The target is a 3'-5' exoribonuclease from an unclassified Niveibacterium, possibly a single domain of the enzyme.

Target sequence: MLVFIDTEFTSLTSAQLLSIGLVTEAGDRFYGEMTNVSIAACSDFVRPEVLPLLGLIPPTAEGSTHVVASALNKWLSSLAHVGLVIDFVGDLTLLDDLLGQRHPSIAAVVDAGPLASQSTFSDAQDRVWRAHANMRHHALIDAMALAEGWRALMSERAQQDS

Starting nanobody, numbered sequentially like the target: QVQLQESGGGLVQAGGSLRLSCAASGSISSIFMTDWDRQAPGKQRELVATIILDDFTIYADSVKGRFTISRDNAKNTVYLQMNSLKPEDTAVYYCNARKFSARGRLEFYWGQGTQVTVSS

Backbone model:
Amino acid sequence: MLVFIDTEFTSLTSAQLLSIGLVTEAGDRFYGEMTNVSIAACSDFVRPEVLPLLGLIPPTAEGSTHVVASALNKWLSSLAHVGLVIDFVGDLTLLDDLLGQRHPSIAAVVDAGPLASQSTFSDAQDRVWRAHANMRHHALIDAMALAEGWRALMSERAQQDS
Amino acid sequence: QVQLQESGGGLVQAGGSLRLSCAASGSISSIFMTDWDRQAPGKQRELVATIILDDFTIYADSVKGRFTISRDNAKNTVYLQMNSLKPEDTAVYYCNARKFSARGRLEFYWGQGTQVTVSS
Repeated sequence: MLVFIDTEFTSLTSAQLLSIGLVTEAGDRFYGEMTNVSIAACSDFVRPEVLPLLGLIPPTAEGSTHVVASALNKWLSSLAHVGLVIDFVGDLTLLDDLLGQRHPSIAAVVDAGPLASQSTFSDAQDRVWRAHANMRHHALIDAMALAEGWRALMSERAQQDS
Repeated sequence: QVQLQESGGGLVQAGGSLRLSCAASGSISSIFMTDWDRQAPGKQRELVATIILDDFTIYADSVKGRFTISRDNAKNTVYLQMNSLKPEDTAVYYCNARKFSARGRLEFYWGQGTQVTVSS
């Protein structure tokens, strides 16, 4: 089963997790929001672009590291043989840090970076952001955008196969 | 519609090798995930190997180091190379594929299965 991930975090130089979104190939979702965030640790980009989006979508889990990690561990444990799809290695690092290990359900890590450079993929991501009040830099919406980019590219290949 | 045809099964002595093929009825460029499963008589179907796109692979612990999954886009075929075969590998082997349709629907396709029998 493929699972698409995005994270939002305070800064590139001292990343603290703010939120995490996961979407399966079938459209099942997990969304976590951290409540103990350091606003002072947030970059000049994160404060106006990320923080206002927190609280706009009801999370699957919200709280401290332990609360969010416990809920995410249960959600991932309901899945088997996960291929985790990433477009930024930091999302994987923040996930492993949140859970304290590589989750046993994650059997492979799939780098979507090469696919995400294709216009069919990026155009599909833009459509997701437009459809969701331009909520780019929301972890759940960005995970949905990654999943839609994948779906759109594979659907284009299917059209070319026919 | 994709049609999958499995081949390469048969009878082999323990320690031998077989290569299974899962041939698609057309281009596999839209297939993003292919699994090999197996089912022995009276047992549940189990995952053996997975390939995602061209080169992200997953193996069951029981086959790691002995089996290799690979994909050949030019031949529209996914292979399972099975080396150092054991009597415990005796099963029907099934390939299945996941794709999105031209309309973006998640679709699953199954092959008919091929028998592998490993004699001691």

All structures and binding effects described here are predicted by computation, not measured.

## Round 1: D54G and F100Y

The binder's Asp54, in CDR2, has no steady target contact, while Phe100, in CDR3, rests on the target's helical Arg151 and Met154. In the D54G, F100Y mutant, predicted binding is diminished, so the parent sequence stands. Tyr100 keeps both partners and Gly54 finds none. Either a poorly accommodated hydroxyl or a more flexible CDR2 could be responsible.

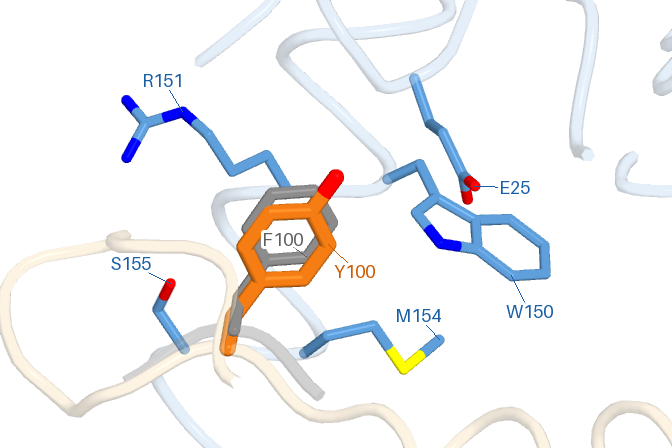
F100Y near target Glu25, Trp150, Arg151 and Met154, with the old side chain gray, the new one orange and target residues blue. Dashes in these pictures mark polar contacts in a single prediction; the text counts only contacts that most of the models share.

## Round 2: I58F

Ile58, in the binder's CDR2, lies against target Ala107 and Ala108. I58F leaves the modelled hold on the target tighter and becomes the parent sequence. Phe58 packs only on Ala107, but the binder's Ile52, Phe56 and Arg98 now reach target Trp150, Asp111 and Met1, respectively. The ring may help by settling the wider interface.

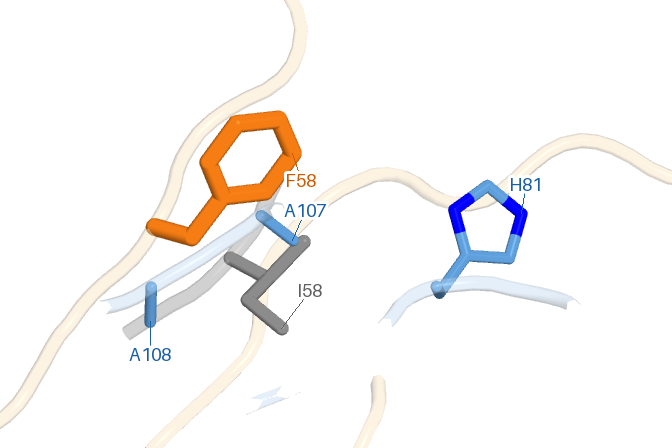
I58F beside target His81, Ala107 and Ala108.

## Round 3: F58M

The binder's Phe58 sits on target Ala107, in a loop. The F58M change sharply decreases predicted affinity and is dropped. Met58 touches target His81, Ala107 and Ala108, yet contacts with target Asp111, Met1 and Trp150 are lost elsewhere. A flexible chain probably braces the binder less well, even with more neighbours.

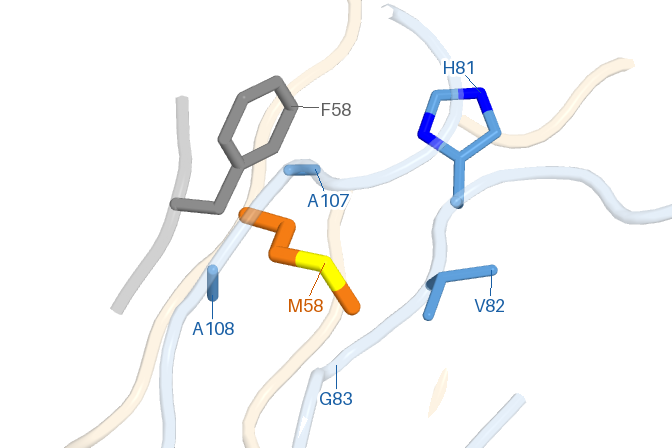
F58M among target His81, Gly83, Ala107 and Ala108.

## Round 4: F58Y and S101Q

In the binder, Phe58 covers target Ala107, and Ser101 of CDR3 has a backbone hydrogen bond with target Ser155. Computed binding of the double mutant is greatly diminished, and neither swap is kept. The complex cannot be modelled reliably, so new contacts are unknown. Both side chains grow, and either might disturb the fit.

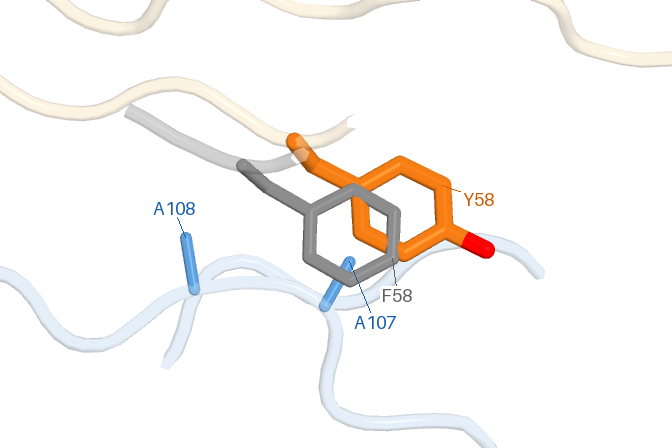
F58Y with target Ala107 and Ala108.

## Round 5: I52P and F56L

In the binder's CDR2, Ile52 meets target Leu2, Val110 and Trp150, and Phe56 meets Val110 and Asp111. I52P with F56L leaves the predicted hold far looser than in the parent sequence, which stays. No trustworthy arrangement emerges. Proline could distort the loop and leucine gives up an aromatic face, but their effects cannot be separated.

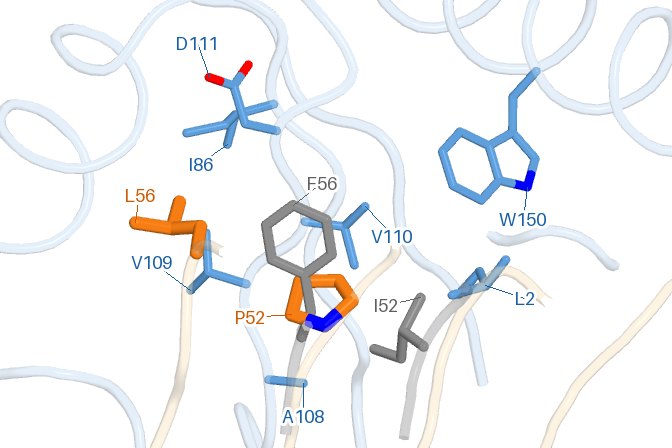
I52P and F56L near target Leu2, Val110, Asp111 and Trp150.

## Round 6: F32Y and K99R

The binder's Phe32, in CDR1, nestles among target Leu2, Glu25, Trp150 and Met154, while Lys99, in CDR3, grazes Ala158. Together, F32Y and K99R increase predicted affinity, and both enter the parent sequence. Tyr32 retains the ring's contacts and adds a hydrogen bond to Glu25, whereas Arg99 remains peripheral. A hydroxyl suits an acid at the edge of a hydrophobic patch, though neither swap is tested alone.

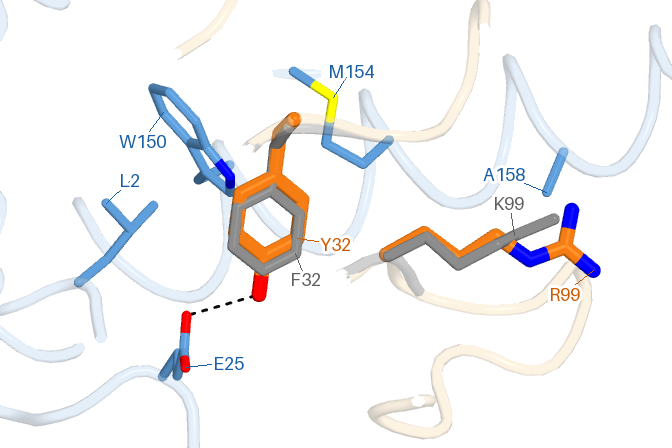
F32Y and K99R with target Leu2, Glu25, Trp150, Met154 and Ala158.

## Round 7: F100Y

The binder's Phe100 now contacts target Glu25, Trp150, Arg151 and Met154. With F100Y alone, modelled binding is greatly diminished, and phenylalanine stays. Tyr100 keeps only Arg151 and Met154, and contacts with target Met1 and Ala26 disappear elsewhere. The hydroxyl gains no hydrogen bond to the target and probably shifts the ring, which would also fit round 1.

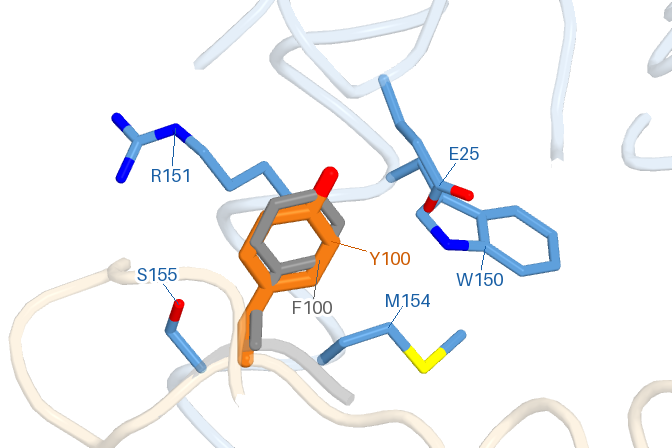
F100Y against target Glu25, Trp150, Arg151 and Met154.

## Round 8: M33Q

Met33, in the binder's CDR1, leans on target Met1. M33Q leaves the predicted hold about as it was and is not adopted. Gln33 only brushes Met1 and Leu2, and the binder's Arg98 stops packing on target Met1 and Glu25. These contacts appear to contribute little.

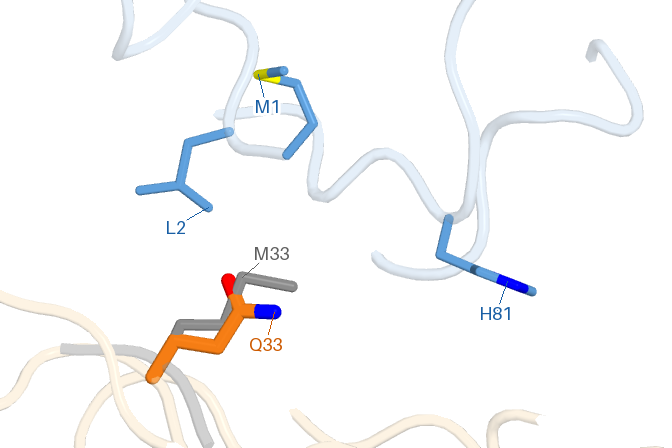
M33Q near target Met1, Leu2 and His81.

## Round 9: T50S and F58P

In the binder's CDR2, Thr50 skims target His81 and Phe58 rests on Ala107. The paired change decreases computed affinity and is discarded. Ser50 has no lasting contact, while Pro58 reaches Ala107 and Ala108. The binder gains target Val109 but lets go of Met1. Removing the ring is a plausible cause, as in round 3, although T50S may contribute.

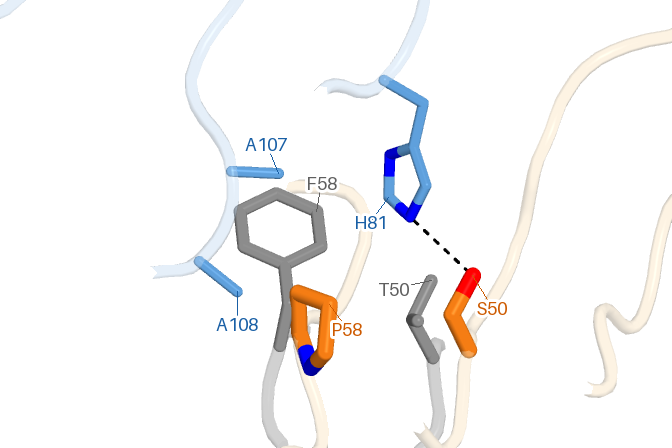
F58P and T50S beside target His81, Ala107 and Ala108.

## Round 10: S30A and A102T

The binder's Ser30, in CDR1, touches target Arg157 and Ala158 and hydrogen-bonds to Asp161. Its Ala102, in CDR3, touches Ala158 and Gln159, with a backbone hydrogen bond to the latter. The double mutant shows diminished predicted binding and is set aside. Thr102 preserves its contacts, but Ala30 lacks the hydroxyl to bond with Asp161, the likelier explanation.

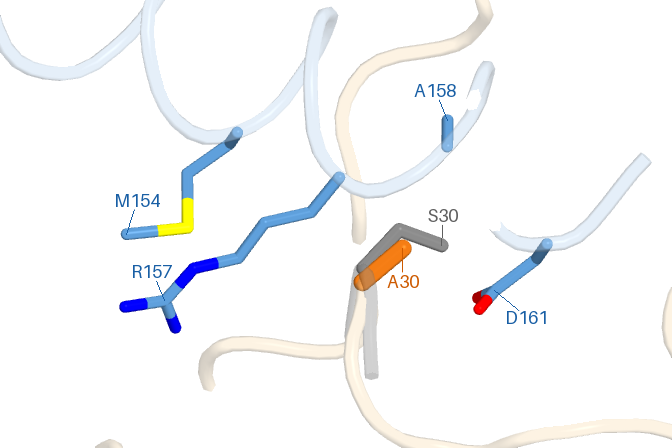
S30A near target Arg157, Ala158 and Asp161.

## Round 11: Y32L and A102G

The binder's Tyr32 packs on target Leu2, Glu25, Trp150 and Met154 and bonds to Glu25, while Ala102 lies on Ala158 and Gln159. Y32L with A102G leaves the expected hold much looser, so the parent sequence remains. The model settles on no dependable complex. Losing the ring and hydroxyl could be costly, and glycine could also slacken CDR3.

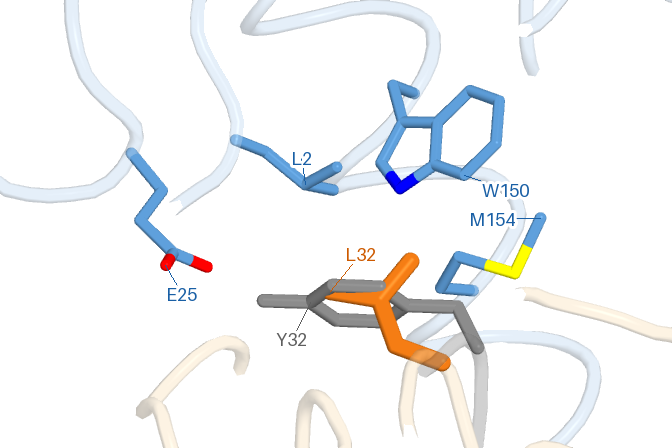
Y32L among target Leu2, Glu25, Trp150 and Met154.

## Round 12: F56T

The binder's Phe56 lies across Val110 and Asp111 on a target strand. The F56T change does not appreciably alter predicted affinity and is not retained. Thr56 makes only glancing contact with target Ala108 and Val109. Contacts elsewhere are both gained and lost, perhaps offsetting each other, so a ring here seems dispensable.

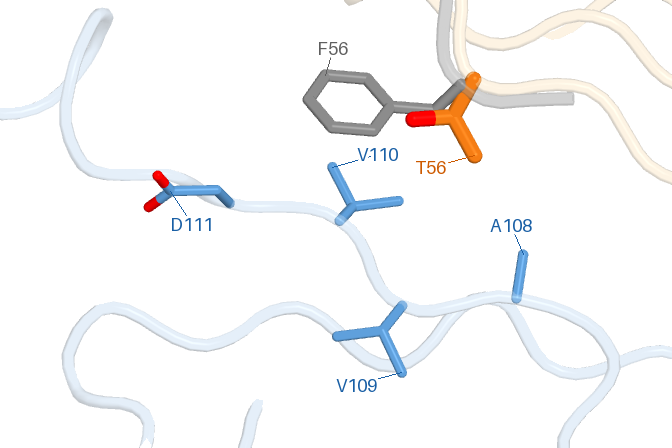
F56T along target Ala108, Val109, Val110 and Asp111.

## Round 13: S101K

The binder's Ser101 bonds through its backbone to target Ser155. In the S101K mutant, computed binding is greatly diminished, and serine stays. The backbone bond survives, but contacts with target Met1 and Asp111 vanish elsewhere. Local contacts do not explain so large a drop. A long side chain may unsettle CDR3, as glutamine might have in round 4.

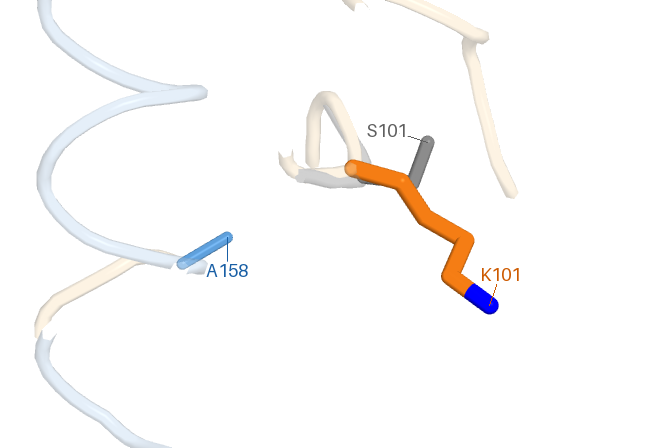
S101K near target Ala158.

## Round 14: F56Y

The binder's Phe56 contacts target Val110 and Asp111. F56Y leaves the predicted hold tighter and joins the parent sequence. Tyr56 extends the packing to Val109 and hydrogen-bonds to the backbone of Asp111, while the binder's Leu53 gains target Leu115. Since threonine roughly matches phenylalanine here, the benefit probably comes from a hydroxyl held far enough out to reach the strand's backbone.

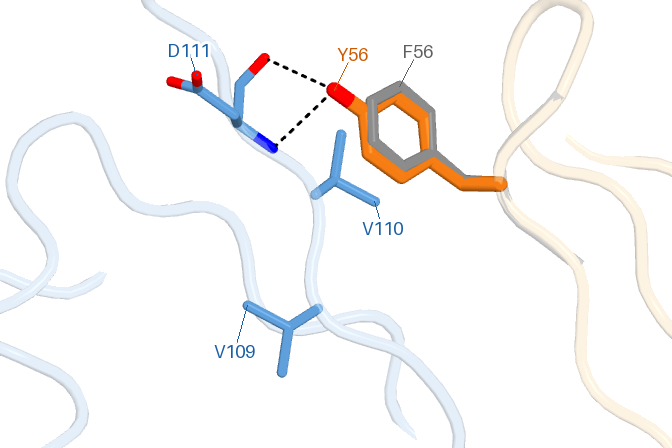
F56Y along target Val109, Val110 and Asp111.

## Round 15: R103N

Arg103, in the binder's CDR3, is at the very edge of contact with target Arg151. The R103N change has essentially no effect on modelled affinity, and the parent sequence is kept. Asn103 is just as marginal, suggesting that neither length nor charge matters much here.

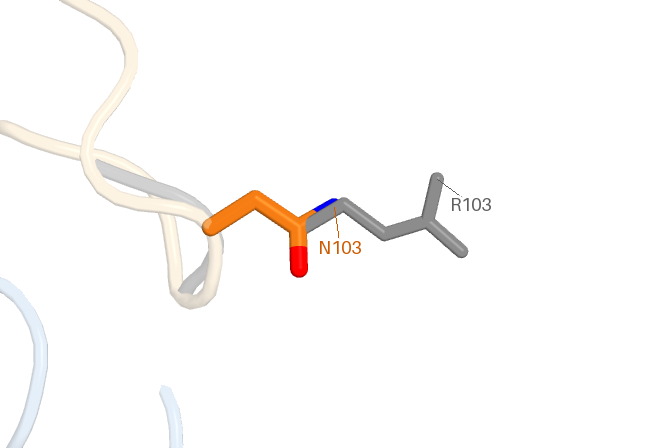
R103N, with no target residue close enough to be drawn.

## Round 16: S30V

The binder's Ser30 sits against target Arg157 and Ala158 and bonds to Asp161. The S30V mutant has diminished predicted binding and is not carried forward. Val30 touches Ala158 and Asp161 without a hydrogen bond, and the binder's Ser29 also loses its bond to Asp161. A nonpolar branch appears to be a poor partner for this carboxylate.

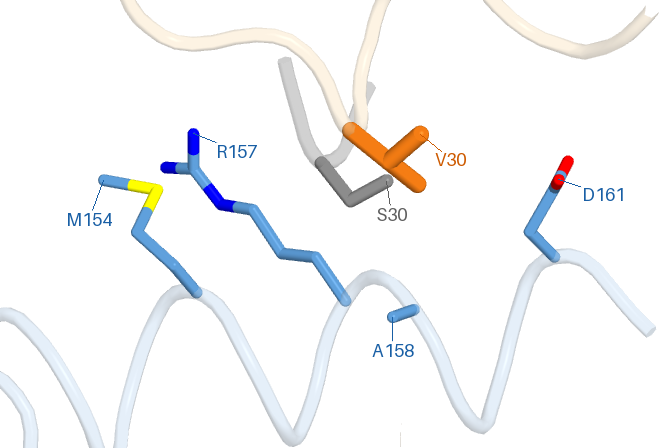
S30V beside target Arg157, Ala158 and Asp161.

## Round 17: G104L and L106Y

In the binder's CDR3, Gly104 lightly touches target Arg151 and Ser155, and Leu106 rests on Glu25 and Ala26. The two swaps leave the computed hold far looser, and both are dropped. Leu104 packs on Arg151 and Ser155 and makes a backbone bond to Arg151, while Tyr106 bonds to Glu25 but leaves Ala26. The binder's Ala102 loses its bond to target Gln159, and Arg98 its packing on Glu25. The added bulk may displace the loop, outweighing the new bonds.

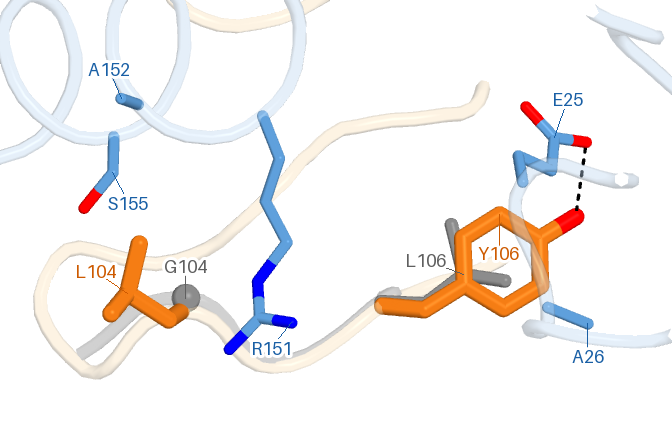
G104L and L106Y with target Glu25, Ala26, Arg151 and Ser155.

## Round 18: S30L

The binder's Ser30 pairs its hydroxyl with target Asp161, beside Arg157 and Ala158. The S30L change steeply decreases predicted affinity and is rejected. Leu30 contacts only Arg157, and the binder's Leu53 loses target Leu115. Like alanine and valine, leucine cannot supply the hydrogen bond, and its size probably adds crowding.

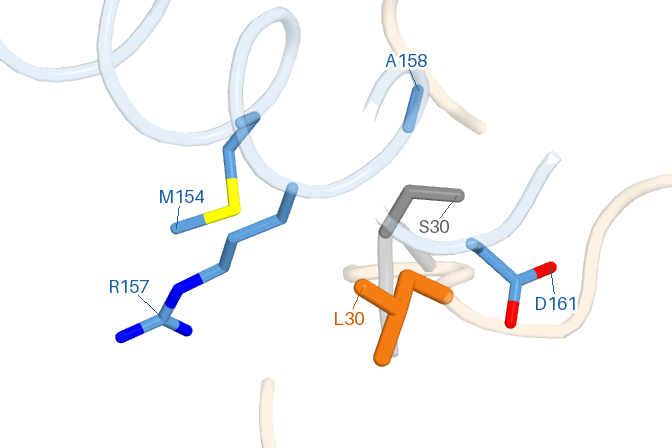
S30L near target Arg157, Ala158 and Asp161.

## The resulting design

The best design is the parent sequence from round 14, carrying F32Y, F56Y, I58F and K99R. It is predicted to bind far better than the starting nanobody, with a confidently modelled interface.

Final sequence: QVQLQESGGGLVQAGGSLRLSCAASGSISSIYMTDWDRQAPGKQRELVATIILDDYTFYADSVKGRFTISRDNAKNTVYLQMNSLKPEDTAVYYCNARRFSARGRLEFYWGQGTQVTVSS

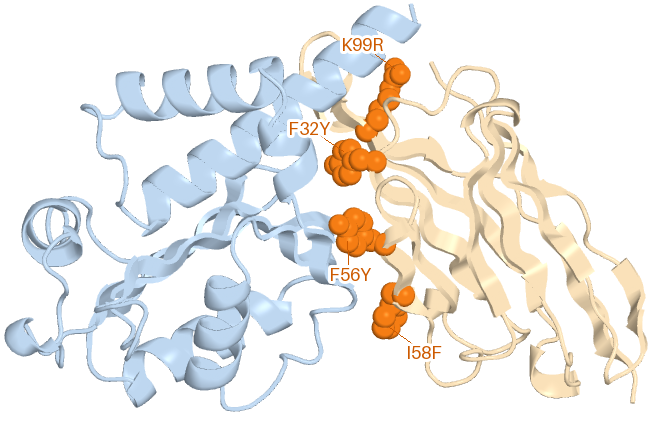
The whole final complex, with the target pale blue, the binder pale orange and side chains that differ from the start as orange spheres.

## What this target wants

The predictions favor aromatic side chains on the patch formed by target Leu2, Trp150 and Met154. Binder position 32 suits tyrosine, whose hydroxyl reaches target Glu25, while position 100 prefers phenylalanine. In CDR2, they favor tyrosine at 56, bonding to the backbone of target Asp111, and phenylalanine at 58, over target Ala107. The binder's Ile52 and Leu53 add hydrophobic packing, and its Arg98 forms a salt bridge with target Glu25.

Along the target's helix, small residues fare best. The binder's Ser27, Ser29 and Ser30 bond to target Asp161, and the backbones of Ser101 and Ala102 bond to target Ser155 and Gln159. Binder positions 33 and 103 tolerate the polar replacements tried.

The models argue against nonpolar residues at binder position 30, methionine at 58, tyrosine at 100 and lysine at 101. Proline in CDR2 and extra bulk at 104 and 106 also look unfavorable, though these appear only in paired swaps. Throughout, a new contact is most promising when the surrounding interface stays in place.